Antibody Fv replacements against a PqqD family protein

The target was a PqqD family protein, or possibly one domain of it, from an Actinomycetota bacterium. The site combined a strand with neighbouring helices and loops. Structures and binding changes all came from computational prediction, and nothing was measured in the lab.

Target sequence: MSGQADRYRRMPLVEWTVSNNAVQLSPPTGKAVDLVGSAAVVWAVLEEPRTLAAVTREAFDLDPALDEYQVRTILESLVAQRVVARDAADGAGDVAV

Starting Fv: VH: QVQLVQSGAEVKKPGSSVKVSCKASGGTETISYVSWVRQAPGQGLEWMGWIFVGSDYSNYAQKFQGRVIITADESSNTAYMELNSLKSEDTAVYYCAKGDDSHIRIDIAALEAPFAIWGQGTMVTVSS VL: DIVLTQTPLSLPVSLGDQASISCRSSQSVLDSFGENALHWYLQKPGQSPKLLIYKASNRASGVPDRFSGSGSGTDFTLKISRVEAEDLGVYFCSQATNYLQITFGAGTKLELK

Predicted structure:
Amino acid sequence: MSGQADRYRRMPLVEWTVSNNAVQLSPPTGKAVDLVGSAAVVWAVLEEPRTLAAVTREAFDLDPALDEYQVRTILESLVAQRVVARDAADGAGDVAV
Amino acid sequence: QVQLVQSGAEVKKPGSSVKVSCKASGGTETISYVSWVRQAPGQGLEWMGWIFVGSDYSNYAQKFQGRVIITADESSNTAYMELNSLKSEDTAVYYCAKGDDSHIRIDIAALEAPFAIWGQGTMVTVSS
Amino acid sequence: DIVLTQTPLSLPVSLGDQASISCRSSQSVLDSFGENALHWYLQKPGQSPKLLIYKASNRASGVPDRFSGSGSGTDFTLKISRVEAEDLGVYFCSQATNYLQITFGAGTKLELK
């Protein structure tokens, strides 16, 4: 269970494009990732690092169907794909793999 | 081709716990998420929960909430399922399973992908 | 919870027959891509389930073209145009929707008459 003060941020060097109503992420290593619908909204909100609560609030403003459970699930899938990092509130950064 | 290799069969007494492992091997893919599914003898399939390995974030079926703990060790490419307070009704084959990660699509839920890859199953027998 | 109802529960066939298996969902299984998150698996005796059809109609890699899936919304069908011995076993449908709760049908046993 992540802390509520943890911040999510886009990983560095992940390039992205918008096509066909989707966001395609191209990390420097790993697989391309297609984001559609609510996942694309969450990615857009992460233009700046944000806590889960802030991401949820901003994403809800753009897509009122989203709740915190759905936002967290999207964020954690993006972390698992190594296109988003979860940083501890005290400044611990992502470790490059 | 990625394979999921599970730990061996176990015989347990009621009230005890079991922890089954699931190790990904034989491919270039890093395990990103794993589901656990069980099948009682002569019965159908029952989803138990999943974990996003890289984020260590898990979600459980309501039936197992409070009794199941799903964890992972990304460095060893291994997921674990622990089921507590075992009853005779928990006698089943336990499978780990995941989607094919060759093209990754994310929207509300990453688990909309089908289970393309299954472990061999682990028989857990609960008897007094 | 989305309930998947398979019919029939047992389907006796002769080799070479056509076979048809139904899966009905209590709610729509459309995902955010507008595709049906309805999948079919075959479990042969003593083996793990194996993916046959994903997203209602797409054959998984290595699955023969005698297998086909169809349907949308709540009614889905798996067809085998010409049953072979290796097709015998139990067929399960499954769904995964926006609530991250995965369910399976009870299974349909395809067996020789």
């Amino acid at each position: 269970m992540s802390g509520q003060a943890d911040r999510y941020r886009r990983m560095p060097l992940v390039e992205w494009t918008v096509s066909n109503n989707a966001v395609q992420l191209s990390p420097p290593t790993g697989k391309a990732v297609d984001l559609v619908g609510s996942a694309a909204v969450v990615w857009a909100v992460l233009e700046e690092p944000r806590t889960l609560a802030a991401v949820t609030r901003e994403a809800f403003d753009l897509d009122p169907a989203l709740d915190e459970y759905q936002v967290r699930t999207i964020l954690e899938s993006l972390v698992a794909q190594r296109v988003v990092a979860r940083d501890a509130a005290d400044g611990a950064g992502d470790v490059a793999v | 081709q990625v394979q999921l290799v599970q730990s061996g069969a176990e015989v347990k007494k009621p009230g005890s716990s079991v922890k089954v492992s699931c190790k990904a091997s034989g491919g270039t893919e890093t395990i990103s998420y794993v589901s656990w599914v069980r099948q009682a003898p002569g019965q159908g399939l029952e989803w138990m929960g999943w974990i996003f390995v890289g984020s260590d974030y898990s979600n459980y079926a309501q039936k197992f909430q409070g009794r199941v703990i799903i964890t992972a060790d990304e460095s060893s490419n291994t997921a674990y399922m622990e089921l507590n307070s075992l009853k005779s009704e928990d006698t089943a084959v336990y499978y780990c399973a995941k989607g094919d990660d060759s093209h990754i699509r994310i929207d509300i839920a990453a688990l909309e992908a089908p289970f393309a890859i299954w472990g061999q199953g682990t028989m857990v027998t609960v008897s007094s | 919870d989305i309930v998947l109802t398979q019919t029939p529960l047992s389907l006796p066939v002769s080799l070479g027959d056509q076979a048809s298996i139904s899966c009905r969902s209590s709610q729509s299984v459309l995902d955010s891509f507008g595709e049906n998150a309805l999948h079919w698996y075959l479990q042969k005796p003593g083996q793990s389930p194996k993916l046959l059809i994903y997203k209602a109609s797409n054959r998984a890699s290595g699955v023969p073209d005698r297998f086909s899936g169809s349907g949308s919304g709540t009614d889905f069908t798996l067809k085998i145009s010409r049953v072979e011995a290796e097709d015998l076993g139990v067929y399960f449908c499954s769904q995964a929707t926006n609530y991250l709760q995965i369910t399976f049908g009870a299974g349909t046993k395809l067996e020789l008459k």

Numbering ran sequentially along each chain, not by an antibody scheme. Heavy-chain CDR3 paired with the target strand at D34 and V36, while heavy-chain CDR2 lay against the target helix around E76. Each trial modified the best design so far, called the reference.

Trial 1 replaced heavy-chain Y with F at position 57 and light-chain Y with F at position 99. The first tyrosine rested on target R72, T73 and E76, and the second had no steady contact. Predicted binding was essentially unchanged, so neither replacement was kept. Heavy-chain F57 retained those contacts and added target Y69, suggesting the hydroxyl was dispensable, while light-chain F99 reached target T73.

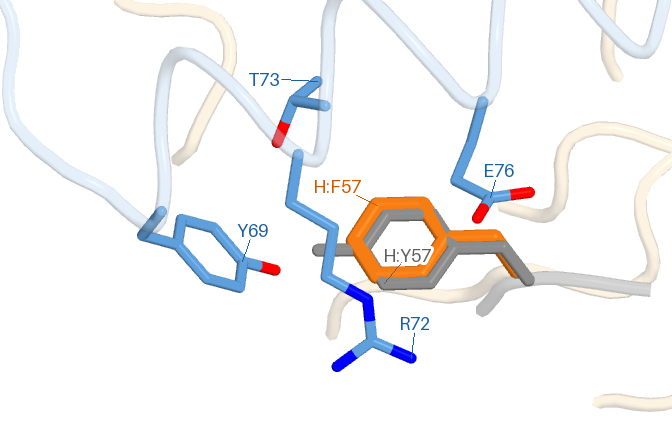
Heavy-chain Y (gray) to F (orange) at position 57, with target Y69, R72, T73 and E76 (blue). Throughout, dashed lines are the polar contacts of just the one model drawn; the discussion ignores those that don't recur across predictions.

Trial 2 made the heavy-chain replacements T to Y at position 30, Y to N at 57 and I to Y at 104. The threonine grazed target R82, the tyrosine covered the helix, and the isoleucine sat against target K31, V33 and Q81. The variant was predicted to bind far more weakly. No reliable pose emerged, though losing the ring or crowding the strand could have contributed.

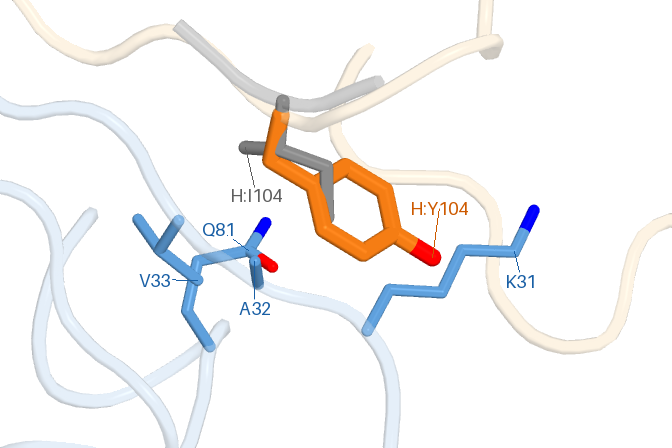
Heavy-chain I to Y at position 104, with target K31, V33 and Q81.

Trial 3 combined heavy-chain S to N at position 55, D to S at 101, S to R at 102 and I to L at 106. The first serine hydrogen-bonded to target E76, the middle pair lay by target K31, and the isoleucine nestled among target V33, L35, A39 and S77. The modelled interaction got much weaker. With no trustworthy pose, the cause remained open.

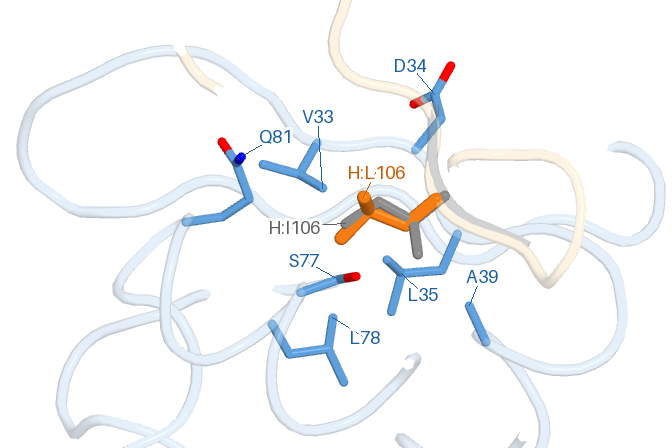
Heavy-chain I to L at position 106, with target V33, L35, A39 and S77.

Trial 4 tested heavy-chain F to I at position 52, where the ring touched target E76, S77 and A80. It came out level in the prediction and was not kept. Isoleucine touched only target E76, but new contacts elsewhere, including a hydrogen bond from heavy-chain Y33 to target S77, may have compensated.

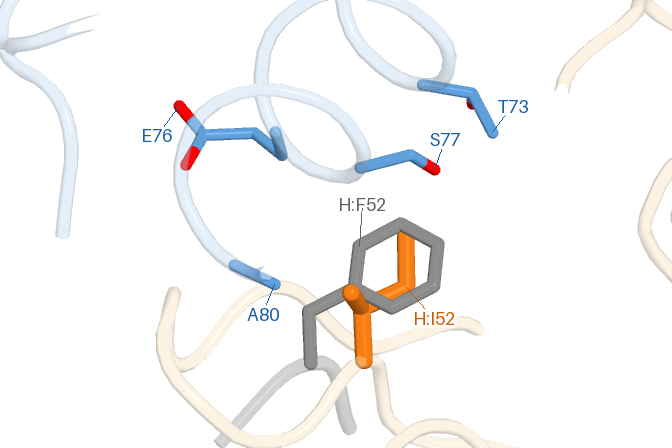
Heavy-chain F to I at position 52, with target E76, S77 and A80.

Trial 5 joined heavy-chain T to V at position 30 and Y to T at 57 with light-chain F to L at 33 and L to V at 100. The old residues lay, respectively, by target R82, the helix around T73, V36 and Y69. The set was expected to reduce affinity sharply. Its pose was uncertain, but as in trial 2, losing the helix-covering ring was one suspect.

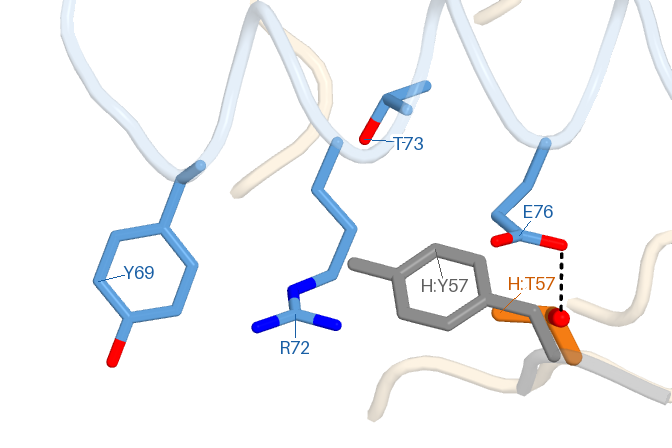
Heavy-chain Y to T at position 57, with target R72, T73 and E76.

Trial 6 combined heavy-chain F to I at position 52 and D to G at 107 with light-chain Y to F at 99 and L to R at 100. The phenylalanine met the target helix, the aspartate target V36 and the leucine target Y69, while the tyrosine lacked a steady partner. The variant was predicted to bind more tightly and became the reference. Light-chain R100 formed a salt bridge with target D67 while still touching Y69, to which the light-chain F99 backbone now hydrogen-bonded. Heavy-chain I106 also reached target L78. The charge pair and glycine's flexibility plausibly helped, though neither was isolated.

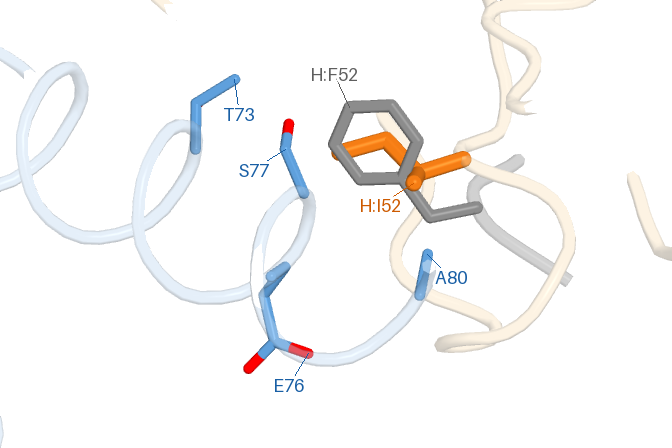
Heavy-chain F to I at position 52, with target T73, E76, S77 and A80.

Trial 7 made heavy-chain Y to F at position 57 and A to E at 110, plus light-chain T to L at 97. Only the tyrosine had steady contacts, with target R72, T73 and E76. The set was expected to enhance affinity and was carried forward. Heavy-chain F57 kept those contacts, heavy-chain E110 leaned on target V36, and light-chain N98, beside the new leucine, hydrogen-bonded to target Q70. These additions may explain the gain.

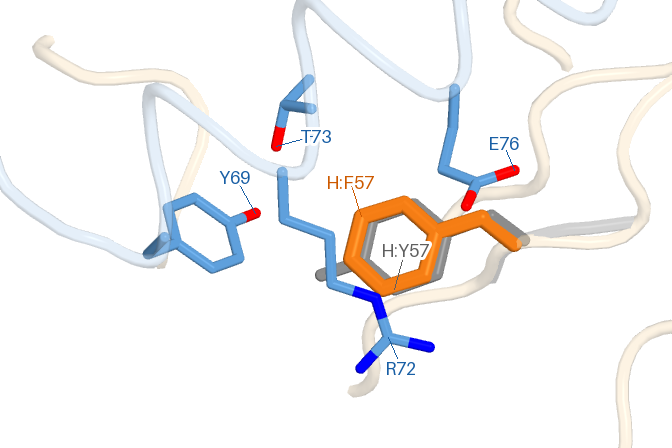
Heavy-chain Y to F at position 57, with target R72, T73 and E76.

Trial 8 tried heavy-chain T to S at position 30 and G to D at 107, with light-chain D to N at 31 and R to P at 100. The arginine paired with target D67, and the others made little or no contact. The variant came out far behind in the prediction. Proline still touched target Y69, but the salt bridge vanished, as did the neighbouring hydrogen bonds to target Y69 and Q70, perhaps because proline reshaped the loop.

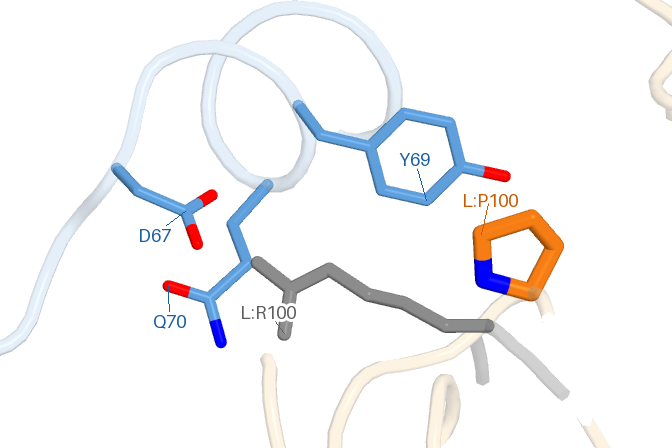
Light-chain R to P at position 100, with target D67, Y69 and Q70.

Trial 9 paired heavy-chain S to F at position 55 with light-chain R to K at 100. Serine hydrogen-bonded to target E76, and arginine bridged to target D67. The pair was predicted to diminish binding greatly. No dependable pose resulted. Lysine preserved the charge, so the bulky phenylalanine, lacking serine's hydroxyl, seemed the likelier cause.

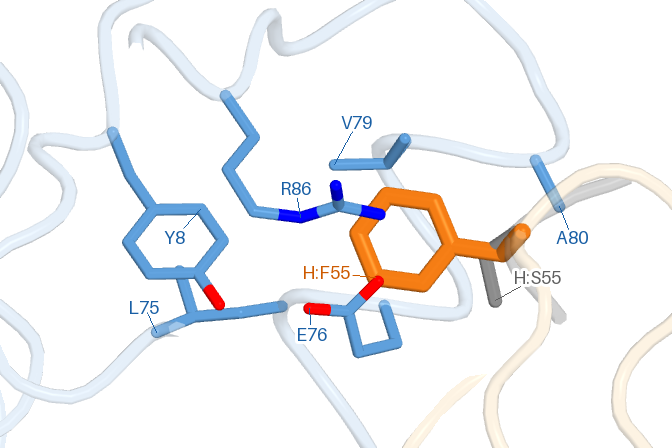
Heavy-chain S to F at position 55, laid onto the reference pose, with target E76, V79 and R86.

Trial 10 introduced heavy-chain T to Y at position 28, I to Y at 31 and G to F at 107. Threonine brushed target K31, isoleucine had no steady contact, and glycine skimmed target V36 and A39. The modelled interaction became far weaker. None of the rings found a firm contact, and heavy-chain I108 lost target Q70, suggesting the added bulk disturbed CDR3.

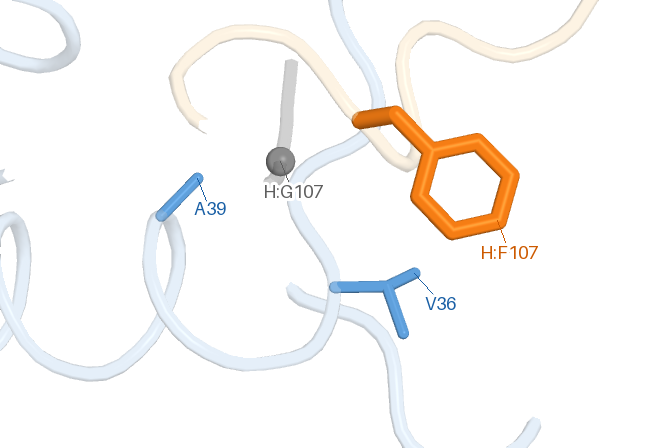
Heavy-chain G to F at position 107, with target V36 and A39.

Trial 11 made heavy-chain I to E at position 106 and light-chain F to I at 33. The old isoleucine sat among target V33, L35, A39, S77 and L78, and the phenylalanine touched target G37. The variant was predicted to bind more weakly. Light-chain I33 met target V36, while glutamate touched only target D34 and L35 and lost the backbone pairing. A charge probably suited this largely hydrophobic pocket poorly.

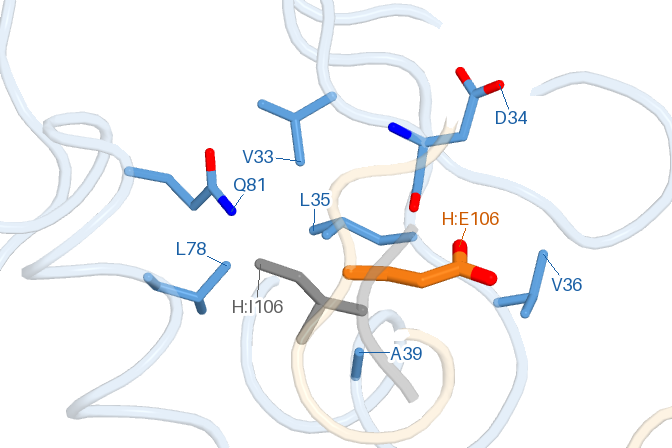
Heavy-chain I to E at position 106, with target V33, L35, A39 and L78.

Trial 12 combined heavy-chain F to R at position 57 and G to S at 107 with light-chain F to M at 99. The first ring covered target R72, T73 and E76, glycine grazed target V36, and the second ring touched target T73. The set was expected to reduce affinity substantially. Both contacts with target T73 disappeared, and the new arginine sat near target R72, where like charges probably repelled.

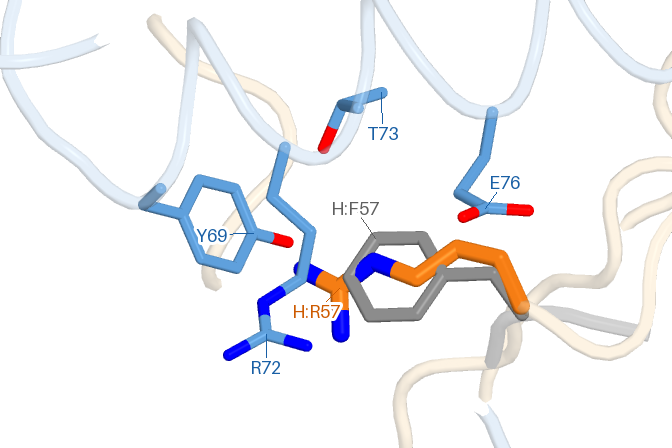
Heavy-chain F to R at position 57, with target R72, T73 and E76.

Trial 13 tried heavy-chain T to S at position 30 and H to E at 103, with light-chain F to D at 33. Threonine brushed target K31, histidine had no steady partner, and phenylalanine rested on target G37. The variant came out ahead in the prediction and became the reference. The contacts did not explain this: serine and aspartate made no steady ones, and glutamate lay near the like-charged target D34.

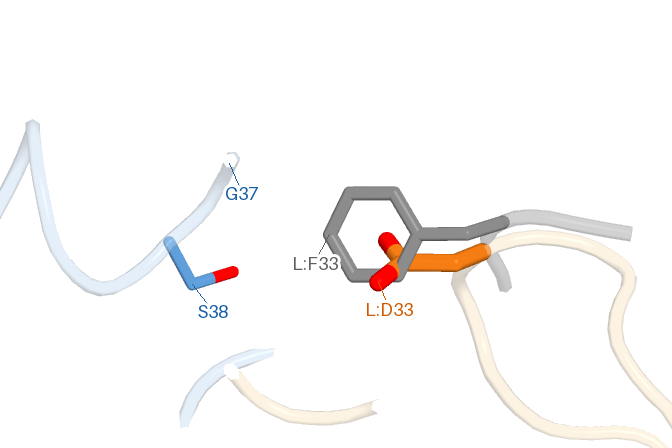
Light-chain F to D at position 33, with target G37 and S38.

Trial 14 tested heavy-chain G to P at position 99, a CDR3 residue without steady target contact. The replacement was predicted to boost binding and was kept. Proline made no steady contact either, but heavy-chain R105 and D56 gained salt bridges to target D34 and R86, respectively, and heavy-chain W50 regained target T73. Proline may have stiffened the loop in a favorable shape.

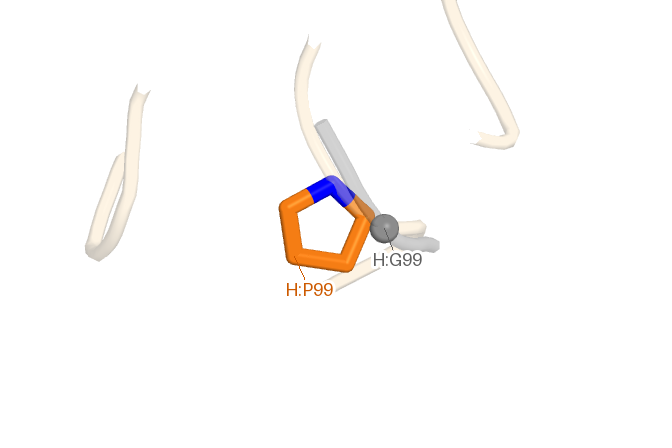
Heavy-chain G to P at position 99, with no target residue near enough to draw.

Trial 15 made heavy-chain E to W at position 110 and L to M at 111. Glutamate leaned on target V36, and leucine lightly touched target T73, I74 and S77. The modelled interaction got much weaker. Methionine settled against target T73 and I74, but tryptophan found no steady partner. Heavy-chain CDR2 lost contacts with target T73, S77 and R86, suggesting a wider shift in fit.

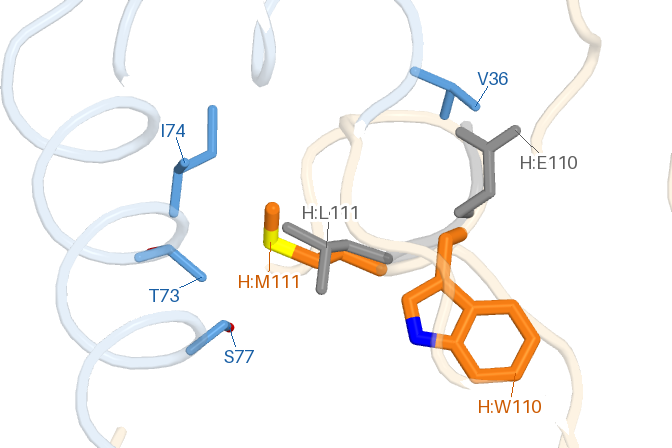
Heavy-chain E to W at position 110 and L to M at 111, with target V36, T73, I74 and S77.

Trial 16 paired heavy-chain Y to R at position 33 with A to S at 109. Tyrosine hydrogen-bonded to target S77, and alanine had no steady contact. The pair was expected to enhance affinity and was adopted. Neither new residue steadily touched the target, so the effect was probably indirect. Heavy-chain S55 and D101 gained hydrogen bonds to target E76 and K31, respectively, although the salt bridge to target R86 was lost.

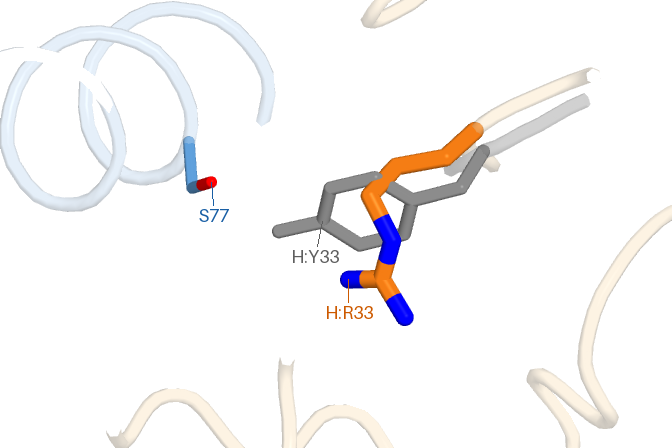
Heavy-chain Y to R at position 33, with target S77.

The best design carried the replacements from trials 6, 7, 13, 14 and 16. Its interface was confidently modelled, and it was predicted to bind far more tightly than the starting Fv.

Final Fv: VH: QVQLVQSGAEVKKPGSSVKVSCKASGGTESISRVSWVRQAPGQGLEWMGWIIVGSDFSNYAQKFQGRVIITADESSNTAYMELNSLKSEDTAVYYCAKPDDSEIRIGISELEAPFAIWGQGTMVTVSS VL: DIVLTQTPLSLPVSLGDQASISCRSSQSVLDSDGENALHWYLQKPGQSPKLLIYKASNRASGVPDRFSGSGSGTDFTLKISRVEAEDLGVYFCSQALNFRQITFGAGTKLELK

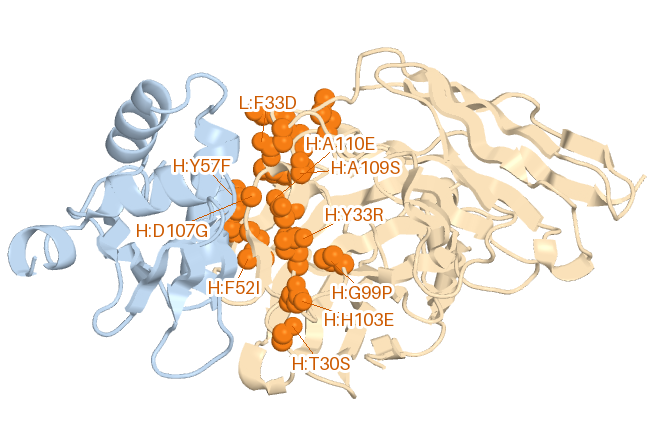
The final complex, with the target pale blue, the binder pale orange and the replaced side chains as orange spheres.

Overall, the predictions favored heavy-chain isoleucines at 104 and 106, pairing their backbones with the target strand and covering its hydrophobic side chains. On the target helix, they favored an aromatic ring at heavy-chain 57 and a small hydrogen-bonding serine at 55, while 52 accepted F or I. Light-chain F99 and R100 suited target Y69 and D67. Proline at heavy-chain 99 was the only predicted gain traced to a single replacement.

The changes to avoid, all inferred from combined replacements, were a charge at heavy-chain 106, a non-aromatic residue at heavy-chain 57 (including a positive one beside target R72), large rings at heavy-chain 55, 104, 107 or 110, and loss of the light-chain arginine facing target D67.